# Nanobody replacements against a GntR-family regulator

A phenylalanine with an arginine one helical turn to either side marks this site on a GntR-family regulatory protein from Micromonosporaceae.

Target sequence: MPAKPKWAQLADHLRGQIASGELAPGDKLPSTAQLCQEHGVSTIVVRQAIFALRTEGLVEGVQGVGVFVAERPES

Starting nanobody: QVQLVESGGGLVQAGGSLRLSCAASGSLSDLQFIGWYRQAPGKQRDFLAVITSGGSTSYADSVKGRFTISRDNAKNTAYLQMNSLKVEDTAVYYCAADEKRNPLTVYWGQGTQVTVSS

Here is the predicted structure of the unmutated complex.
Amino acid sequence: MPAKPKWAQLADHLRGQIASGELAPGDKLPSTAQLCQEHGVSTIVVRQAIFALRTEGLVEGVQGVGVFVAERPES
Amino acid sequence: QVQLVESGGGLVQAGGSLRLSCAASGSLSDLQFIGWYRQAPGKQRDFLAVITSGGSTSYADSVKGRFTISRDNAKNTAYLQMNSLKVEDTAVYYCAADEKRNPLTVYWGQGTQVTVSS
């Protein structure tokens, strides 16, 4: 079977950190540059993973500041 | 600021087809990702499909082979072609996008209802 896309693998990893509480509500995610470096992926891969998490309501972006775990995830 | 407007929803019999449109107020070429989602009453919003500015696509397993996402930059519109529709596809369908220049903001449409009757 074809390998899971890198963006989906990164999204799963971050989703897992949020579910476990390693990244708690209100925590800032690593920057795009840090995620690229830590995971060996391109900026576009990181952006697609973050887009997926944002559309799921798990994270929120703050323009000029960064991406944060949503304070009130699914109730 | 980008505004997205979905259209093309409606009532359709099972086995039928619909094409949804997501019209953008700005240039579609300024968007990096455009995705389609749906939410049935009492359920969480489900990912369906995403297309990149470069044309790469990804689909949820539940719709792979039945749904096709596409984009037409000349018309500033993205599409979701839905074939072989089933009653369980009944939902409000949303498009969402981000800008290449402003990746931290996700823009959502207001949704279009799709109802599949047996």
């Amino acid at each position: 079977m074809p390998a899971k896309p890198k963006w989906a693998q990164l999204a799963d990893h971050l989703r897992g950190q949020i579910a476990s509480g390693e990244l708690a509500p209100g925590d800032k995610l690593p920057s795009t540059a840090q995620l690229c470096q830590e995971h060996g992926v391109s900026t576009i891969v990181v952006r697609q993973a973050i887009f997926a998490l944002r559309t799921e309501g798990l994270v929120e972006g703050v323009q000029g500041v960064g991406v944060f775990v949503a304070e009130r995830p699914e109730s | 600021q980008v505004q997205l407007v979905e259209s093309g929803g409606g009532l359709v019999q099972a086995g039928g087809s619909l094409r949804l449109s997501c019209a953008a107020s700005g240039s579609l070429s300024d968007l990096q990702f455009i995705g389609w989602y749906r939410q049935a009453p009492g359920k969480q919003r489900d990912f369906l499909a995403v297309i990149t500015s470069g044309g790469s696509t990804s689909y949820a397993d539940s719709v792979k082979g039945r749904f096709t996402i596409s984009r037409d930059n000349a018309k500033n519109t993205a599409y979701l072609q839905m074939n072989s529709l089933k009653v369980e596809d009944t939902a409000v369908y949303y498009c969402a996008a981000d800008e290449k220049r402003n990746p931290l903001t996700v823009y959502w449409g207001q949704g279009t209802q799709v109802t599949v009757s047996s």

All structures and outcomes here came from computational prediction, and none was confirmed by experiment. Numbering runs sequentially along each chain and follows no antibody scheme.

At the start, the target's Phe51 was covered by the binder's Phe33, Asp98 and Val106, with the target's Arg47 and Arg54 alongside. The binder's CDR3 reached a target strand at Gly61, its CDR2 met the target's Trp7, and its framework rested on the target's Thr55.

Each step altered the binder and was compared with the baseline, the best design up to then. Replacements were carried forward only where stated.

## Step 1: Ser58 to Met, Ala97 to Trp

Methionine in place of Ser58, with tryptophan in place of Ala97, was strongly disfavored by the calculation. Ser58 in CDR2 had rested against the target's Trp7, while Ala97 in CDR3 only grazed the target's Phe51. The variant could not be placed reliably, perhaps because one or both larger side chains lacked room.

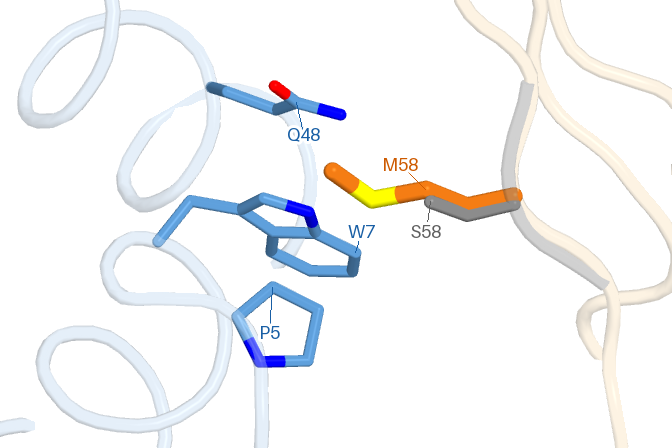
Met58 (orange) and the original serine (gray), overlaid on the baseline pose near target Pro5, Trp7 and Gln48 (blue). These views use one predicted model apiece and draw its polar contacts as dashes; the description keeps to bonds found in a majority of the models.

## Step 2: Ala96 to Ser, Thr105 to Asn

Predicted affinity was lower with serine in place of Ala96 and asparagine in place of Thr105. In CDR3, Ala96 had brushed the target's Phe51 and Thr55, and Thr105 the target's Arg54. Such faint contacts do not explain why the model no longer found a dependable binding position.

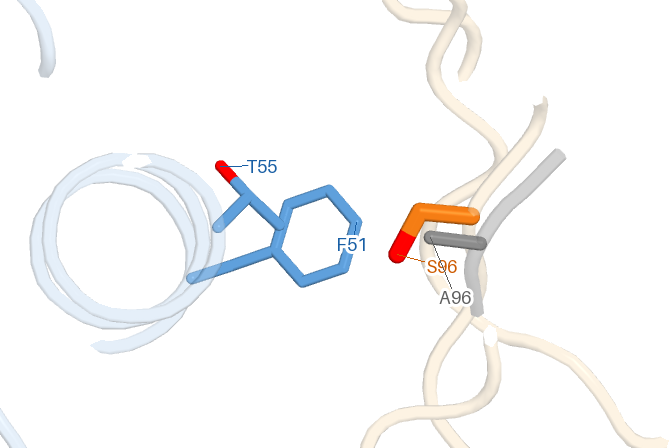
The Ala96 to Ser replacement beside target Phe51 and Thr55.

## Step 3: Asn102 to Arg, Val106 to Leu

Arginine in place of Asn102 and leucine in place of Val106 outperformed the start in silico, and both entered the baseline. Asn102 had skimmed the target's Gln63, and the arginine found no lasting partner. Leu106 kept valine's contacts with the target's Phe51 and Arg54 and also reached Thr55.

Nearby, the binder's Leu104 gained contact with the target's Gln63, while framework Tyr37 lost its hydrogen bond to the target's Thr55. Leucine's longer reach is a plausible cause of the improvement, though it was not tested alone.

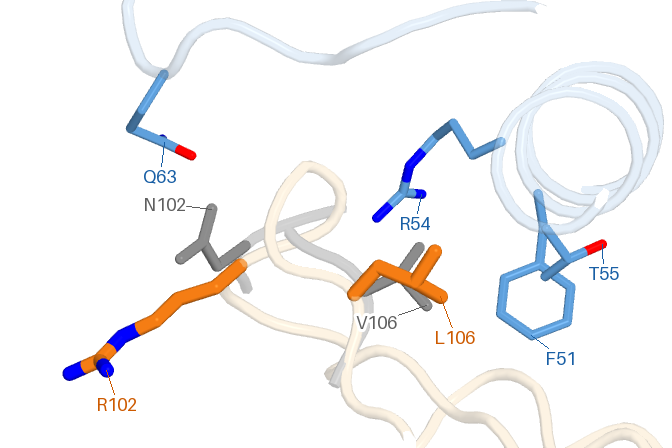
The Val106 to Leu and Asn102 to Arg replacements with target Phe51, Arg54, Thr55 and Gln63.

## Step 4: Pro103 to Val, Leu104 to Val

The calculation disfavored valine in place of both Pro103 and Leu104. Val103 preserved proline's backbone hydrogen bond to the target's Arg54. Val104 stayed against the target's Gly61 and Gln63 but traded Gly66 for Val62. With so little changed, the cost may have come from the shorter side chain or from losing proline's restraint on CDR3.

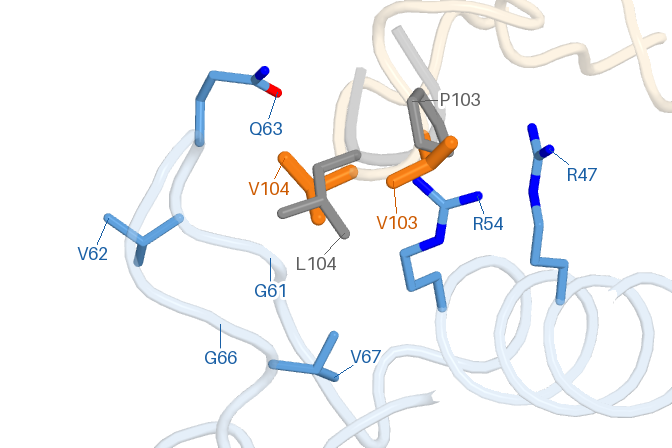
The valine replacements at Pro103 and Leu104 with target Arg47, Arg54, Gly61 and Gln63.

## Step 5: Phe33 to Arg, Ala96 to Ser

Arginine in place of Phe33, together with serine in place of Ala96, left predicted affinity much lower. No trustworthy complex emerged. Phe33 in CDR1 had spread across the target's Ile44, Arg47, Gln48 and Phe51, where a positive charge would probably suit poorly. Ser96, at a position barely reaching the target, had also featured in step 2 and may have contributed.

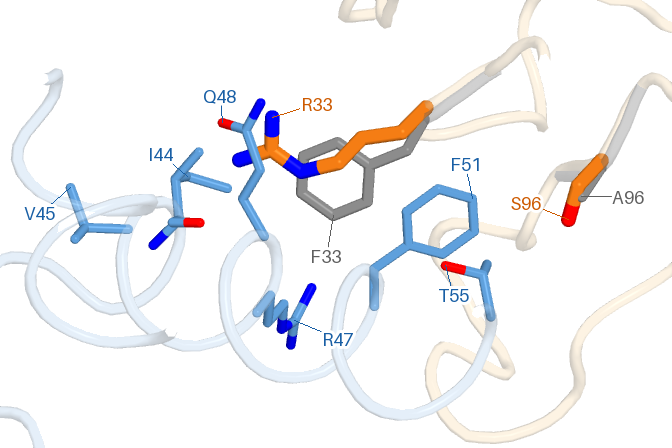
Arg33 and Ser96 overlaid on the baseline pose near target Ile44, Arg47, Gln48, Phe51 and Thr55.

## Step 6: Leu104 to Gly, Leu106 to Arg

With glycine in place of Leu104 and arginine in place of Leu106, the design underperformed badly in silico. Its position on the target became uncertain. Glycine removed the side chain that had covered the target's Gly61, Gln63 and Gly66. Arginine brought positive charge to a spot touching the target's Phe51, Arg54 and Thr55, so either change could have been responsible.

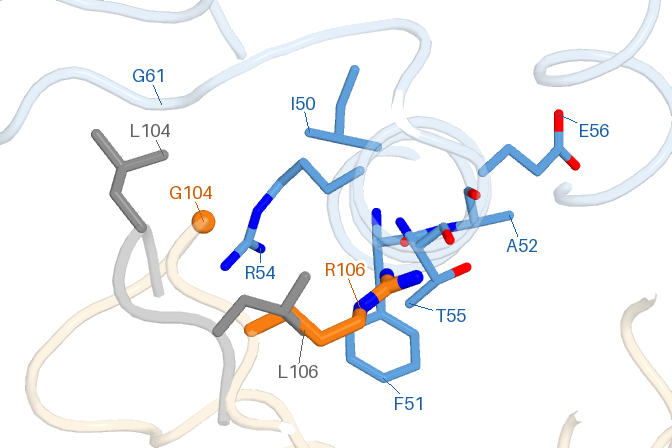
Gly104 and Arg106 overlaid on the baseline pose near target Phe51, Arg54, Thr55 and Gly61.

## Step 7: Thr52 to Phe, Thr105 to Tyr

Phenylalanine in place of Thr52 and tyrosine in place of Thr105 were heavily disfavored by the calculation. Thr52 in CDR2 had lightly touched the target's Gln48, and the backbone of Thr105 had hydrogen-bonded to the target's Arg54. The model settled on no convincing arrangement, which may mean that the rings crowded the interface or reshaped a loop.

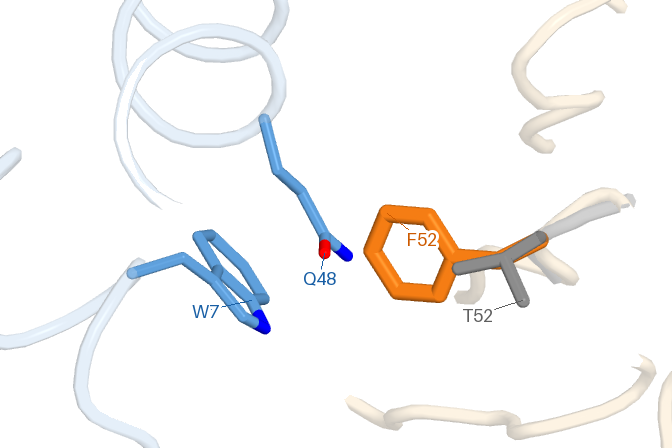
Phe52 overlaid on the baseline pose near target Trp7 and Gln48.

## Step 8: Gln32 to Leu, Leu106 to Glu

Far lower predicted affinity followed from leucine in place of Gln32 and glutamate in place of Leu106. Again the complex could not be modelled with confidence. Gln32 in CDR1 had only brushed the target's Ile44, making the loss of Leu106 the likelier cause. Even with the target's Arg54 nearby, a carboxylate would be a poor cover for the ring of the target's Phe51.

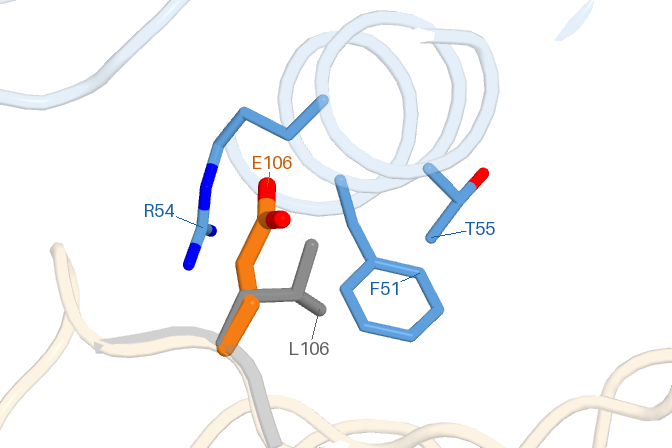
Glu106 overlaid on the baseline pose near target Phe51, Arg54 and Thr55.

## Step 9: Leu104 to Tyr, Leu106 to Ile

Tyrosine in place of Leu104, paired with isoleucine in place of Leu106, underperformed in silico. Tyr104 exchanged the target's Gly66 for Val67 and made a backbone hydrogen bond to Arg54, while Ile106 kept leucine's partners. The binder's Tyr37 regained its bond to the target's Thr55, but the binder's Thr105 lost its backbone bond to the target's Arg54. The new shapes may have shifted CDR3.

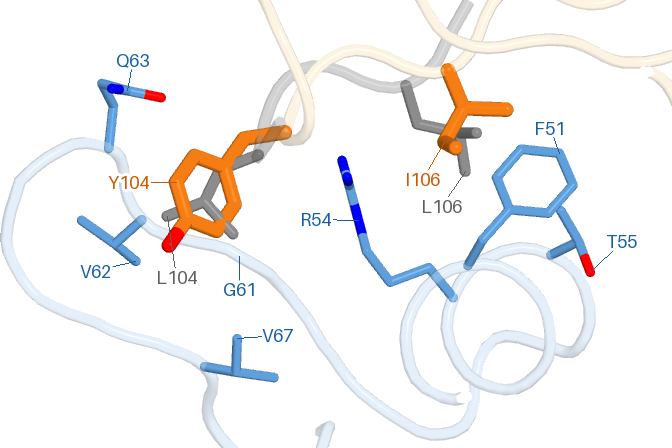
The Leu104 to Tyr and Leu106 to Ile replacements with target Phe51, Arg54, Thr55, Gly61, Gln63 and Val67.

## Step 10: Ser58 to Asn, Asp98 to Asn

The calculation strongly disfavored asparagine in place of both Ser58 and Asp98, and yielded no reliable complex. Ser58 had both touched and hydrogen-bonded to the target's Trp7. Asp98 in CDR3 had lain against the target's Phe51 and formed a salt bridge with Arg54. Neutral asparagine could not keep that bridge, but this step could not separate its loss from the change at position 58.

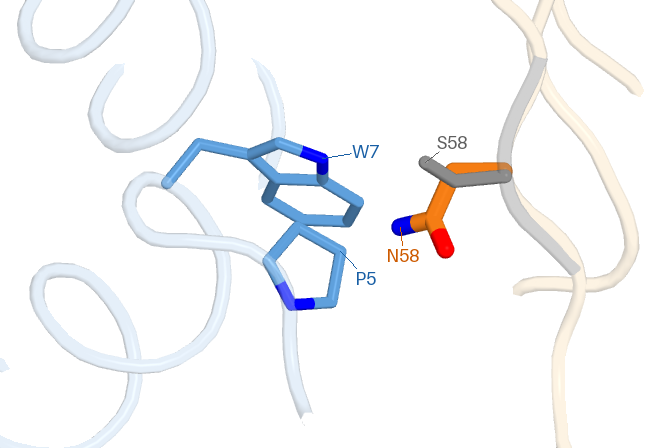
Asn58 overlaid on the baseline pose near target Pro5 and Trp7.

## Step 11: Gln32 to Glu, Asp98 to Asn

Glutamate in place of Gln32, with asparagine in place of Asp98, gave much higher predicted affinity, and both joined the baseline. Where glutamine had merely grazed the target's Ile44, Glu32 lay against the target's Arg47 and formed a salt bridge with it. Asn98 stayed on the target's Phe51 without the bridge to Arg54.

In effect, a negative charge moved from CDR3 to CDR1. Since Asn98 was tolerated here, step 10 probably suffered from Asn58 or from having no acid at either position 32 or 98.

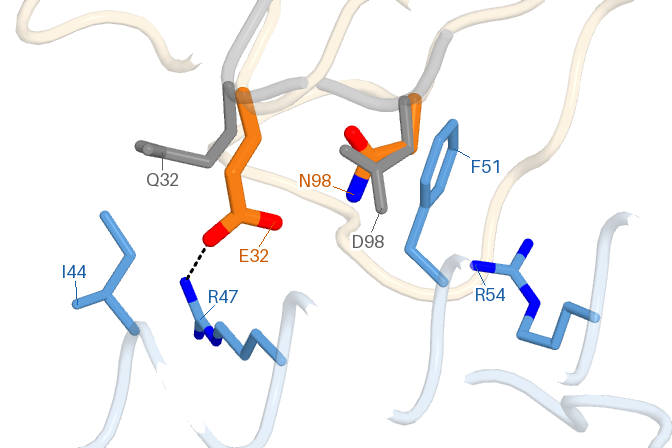
The Gln32 to Glu and Asp98 to Asn replacements with target Ile44, Arg47, Phe51 and Arg54.

## Step 12: Asn98 to Asp, Leu104 to Phe

Aspartate in place of Asn98 and phenylalanine in place of Leu104 underperformed by a wide margin in silico. Asp98 bridged to the target's Arg47 and Arg54, but the binder's Glu32 lost its own bridge to that Arg47, suggesting that the acids competed. Phe104 added the target's Gly66 to leucine's contacts yet lost the backbone hydrogen bonds to Arg54 and Gln63. The new contacts evidently did not make up for those displaced.

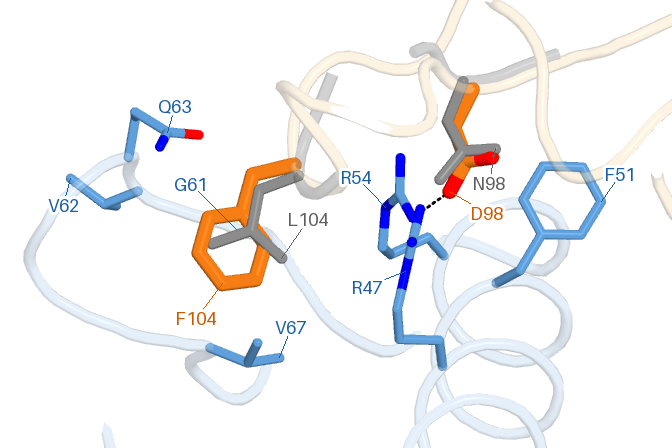
The Asn98 to Asp and Leu104 to Phe replacements with target Arg47, Phe51, Arg54, Gly61 and Gln63.

## Step 13: Arg102 to Thr, Leu106 to Thr

Threonine in place of both Arg102 and Leu106 lowered predicted affinity. Arg102 had by now settled against the target's Gln63, and threonine kept that contact. Thr106 hydrogen-bonded to the target's Arg54 but gave up leucine's nonpolar coverage of Phe51, Arg54 and Thr55, probably a poor trade. As in step 9, the binder's Tyr37 recovered its hydrogen bond while Thr105 lost its own.

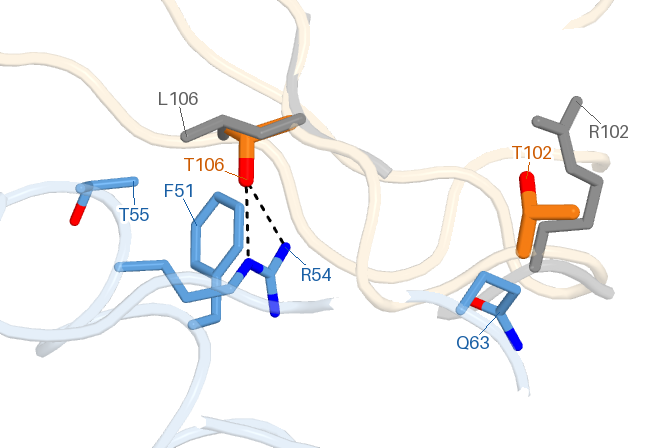
The threonine replacements at Arg102 and Leu106 with target Phe51, Arg54, Thr55 and Gln63.

## Step 14: Thr57 to Pro, Lys100 to Ile

Proline in place of Thr57 and isoleucine in place of Lys100 were favored by the calculation, and both passed into the baseline. Position 57 in CDR2 had no consistent target contact before or after, and position 100 still only skimmed the target's Arg47, so direct contacts do not explain the gain. The binder's Val50 did newly meet the target's Trp7. Proline may have steadied CDR2, or removing lysine may have eased repulsion from the target's arginines.

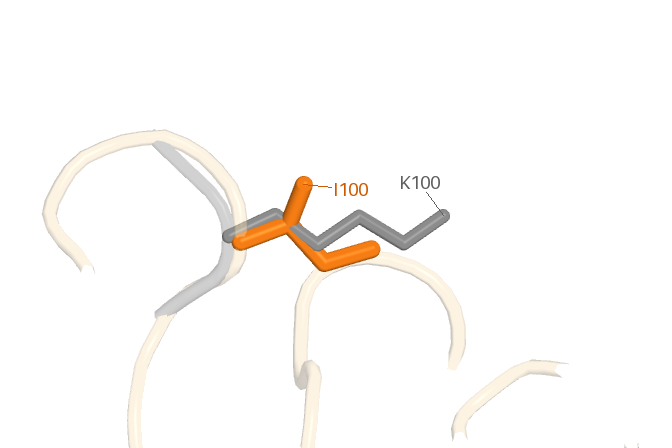
The Lys100 to Ile replacement, with no target residue close enough to be drawn.

## Step 15: Pro103 to Ala, Leu104 to Asp

Alanine in place of Pro103, alongside aspartate in place of Leu104, was disfavored by the calculation. Both kept their backbone hydrogen bonds to the target's Arg54, but Ala103 lost proline's contact with Arg47. Asp104 lost contact with the target's Val62 and Val67, along with the backbone bond to Gln63. A short, charged side chain seems ill suited to those valines.

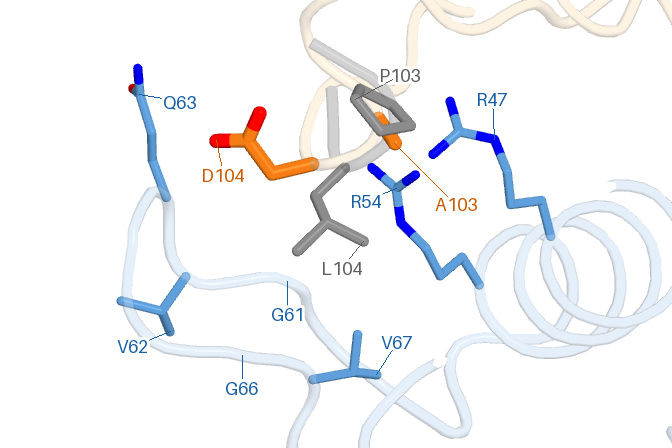
The Pro103 to Ala and Leu104 to Asp replacements with target Arg47, Arg54, Val62, Gln63 and Val67.

## Step 16: Thr52 to Arg, Ala97 to Leu

Predicted affinity was far lower with arginine in place of Thr52 and leucine in place of Ala97. Arg52 reached the target's Ile44, whereas threonine had brushed Gln48, and Leu97 touched the target's Phe51 no more than alanine had. The binder's Thr105 lost its backbone bond to the target's Arg54. Added bulk or positive charge may have disturbed the fit, though the contacts hardly account for so large a drop.

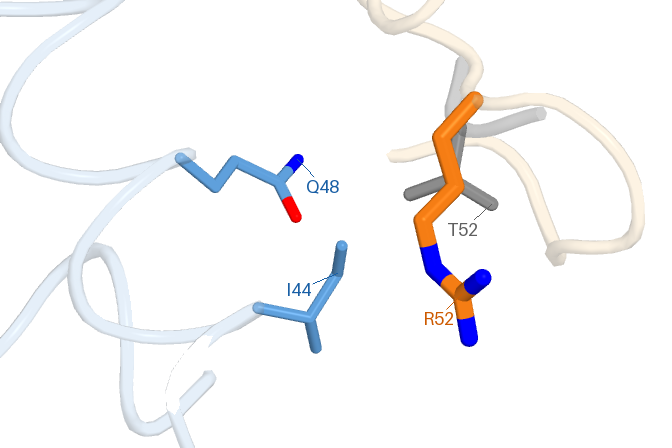
The Thr52 to Arg replacement with target Ile44 and Gln48.

## The final design

The best design came from step 14 and carried Glu32, Pro57, Asn98, Ile100, Arg102 and Leu106. It far outperformed the start in silico, with a confidently modelled interface.

Final nanobody: QVQLVESGGGLVQAGGSLRLSCAASGSLSDLEFIGWYRQAPGKQRDFLAVITSGGSPSYADSVKGRFTISRDNAKNTAYLQMNSLKVEDTAVYYCAANEIRRPLTLYWGQGTQVTVSS

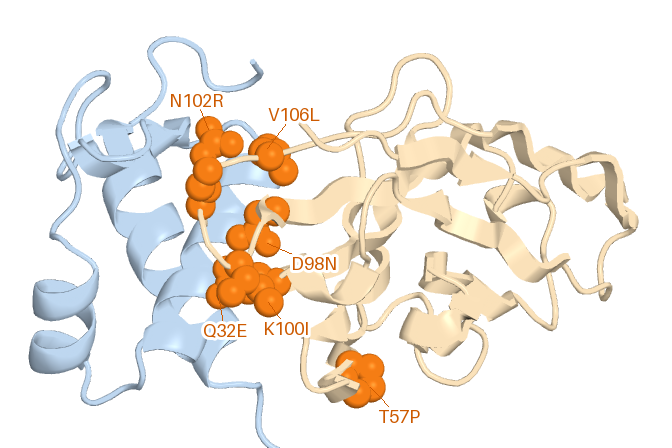
The final complex, with the target pale blue, the binder pale orange and side chains that differ from the start as orange spheres.

## What the predictions favor at this site

Replacements came in pairs, so preferences at single positions remain inferences. The predictions favor covering the target's Phe51 with the binder's Phe33, Leu106 and a neutral Asn98. They favor an acid at binder position 32 for the target's Arg47, while the target's Arg54 is met by the backbone of binder residues 103 to 105.

Along the target's strand and loop from Gly61 to Val67, the calculation preferred Pro103 followed by Leu104 to every alternative tried. A small Ser58, supported by the binder's Phe47 and Val50, suits the target's Trp7. Framework Tyr37, Arg45 and Trp108 hold the target's Thr55, though the Tyr37 hydrogen bond appears dispensable.

The predictions argue against charged or small polar side chains at binder position 106, arginine at 33, and larger residues at 52, 58, 97 and 105. They also caution against restoring an acid at 98 alongside Glu32, and against changes that cost Thr105 its backbone bond to the target's Arg54.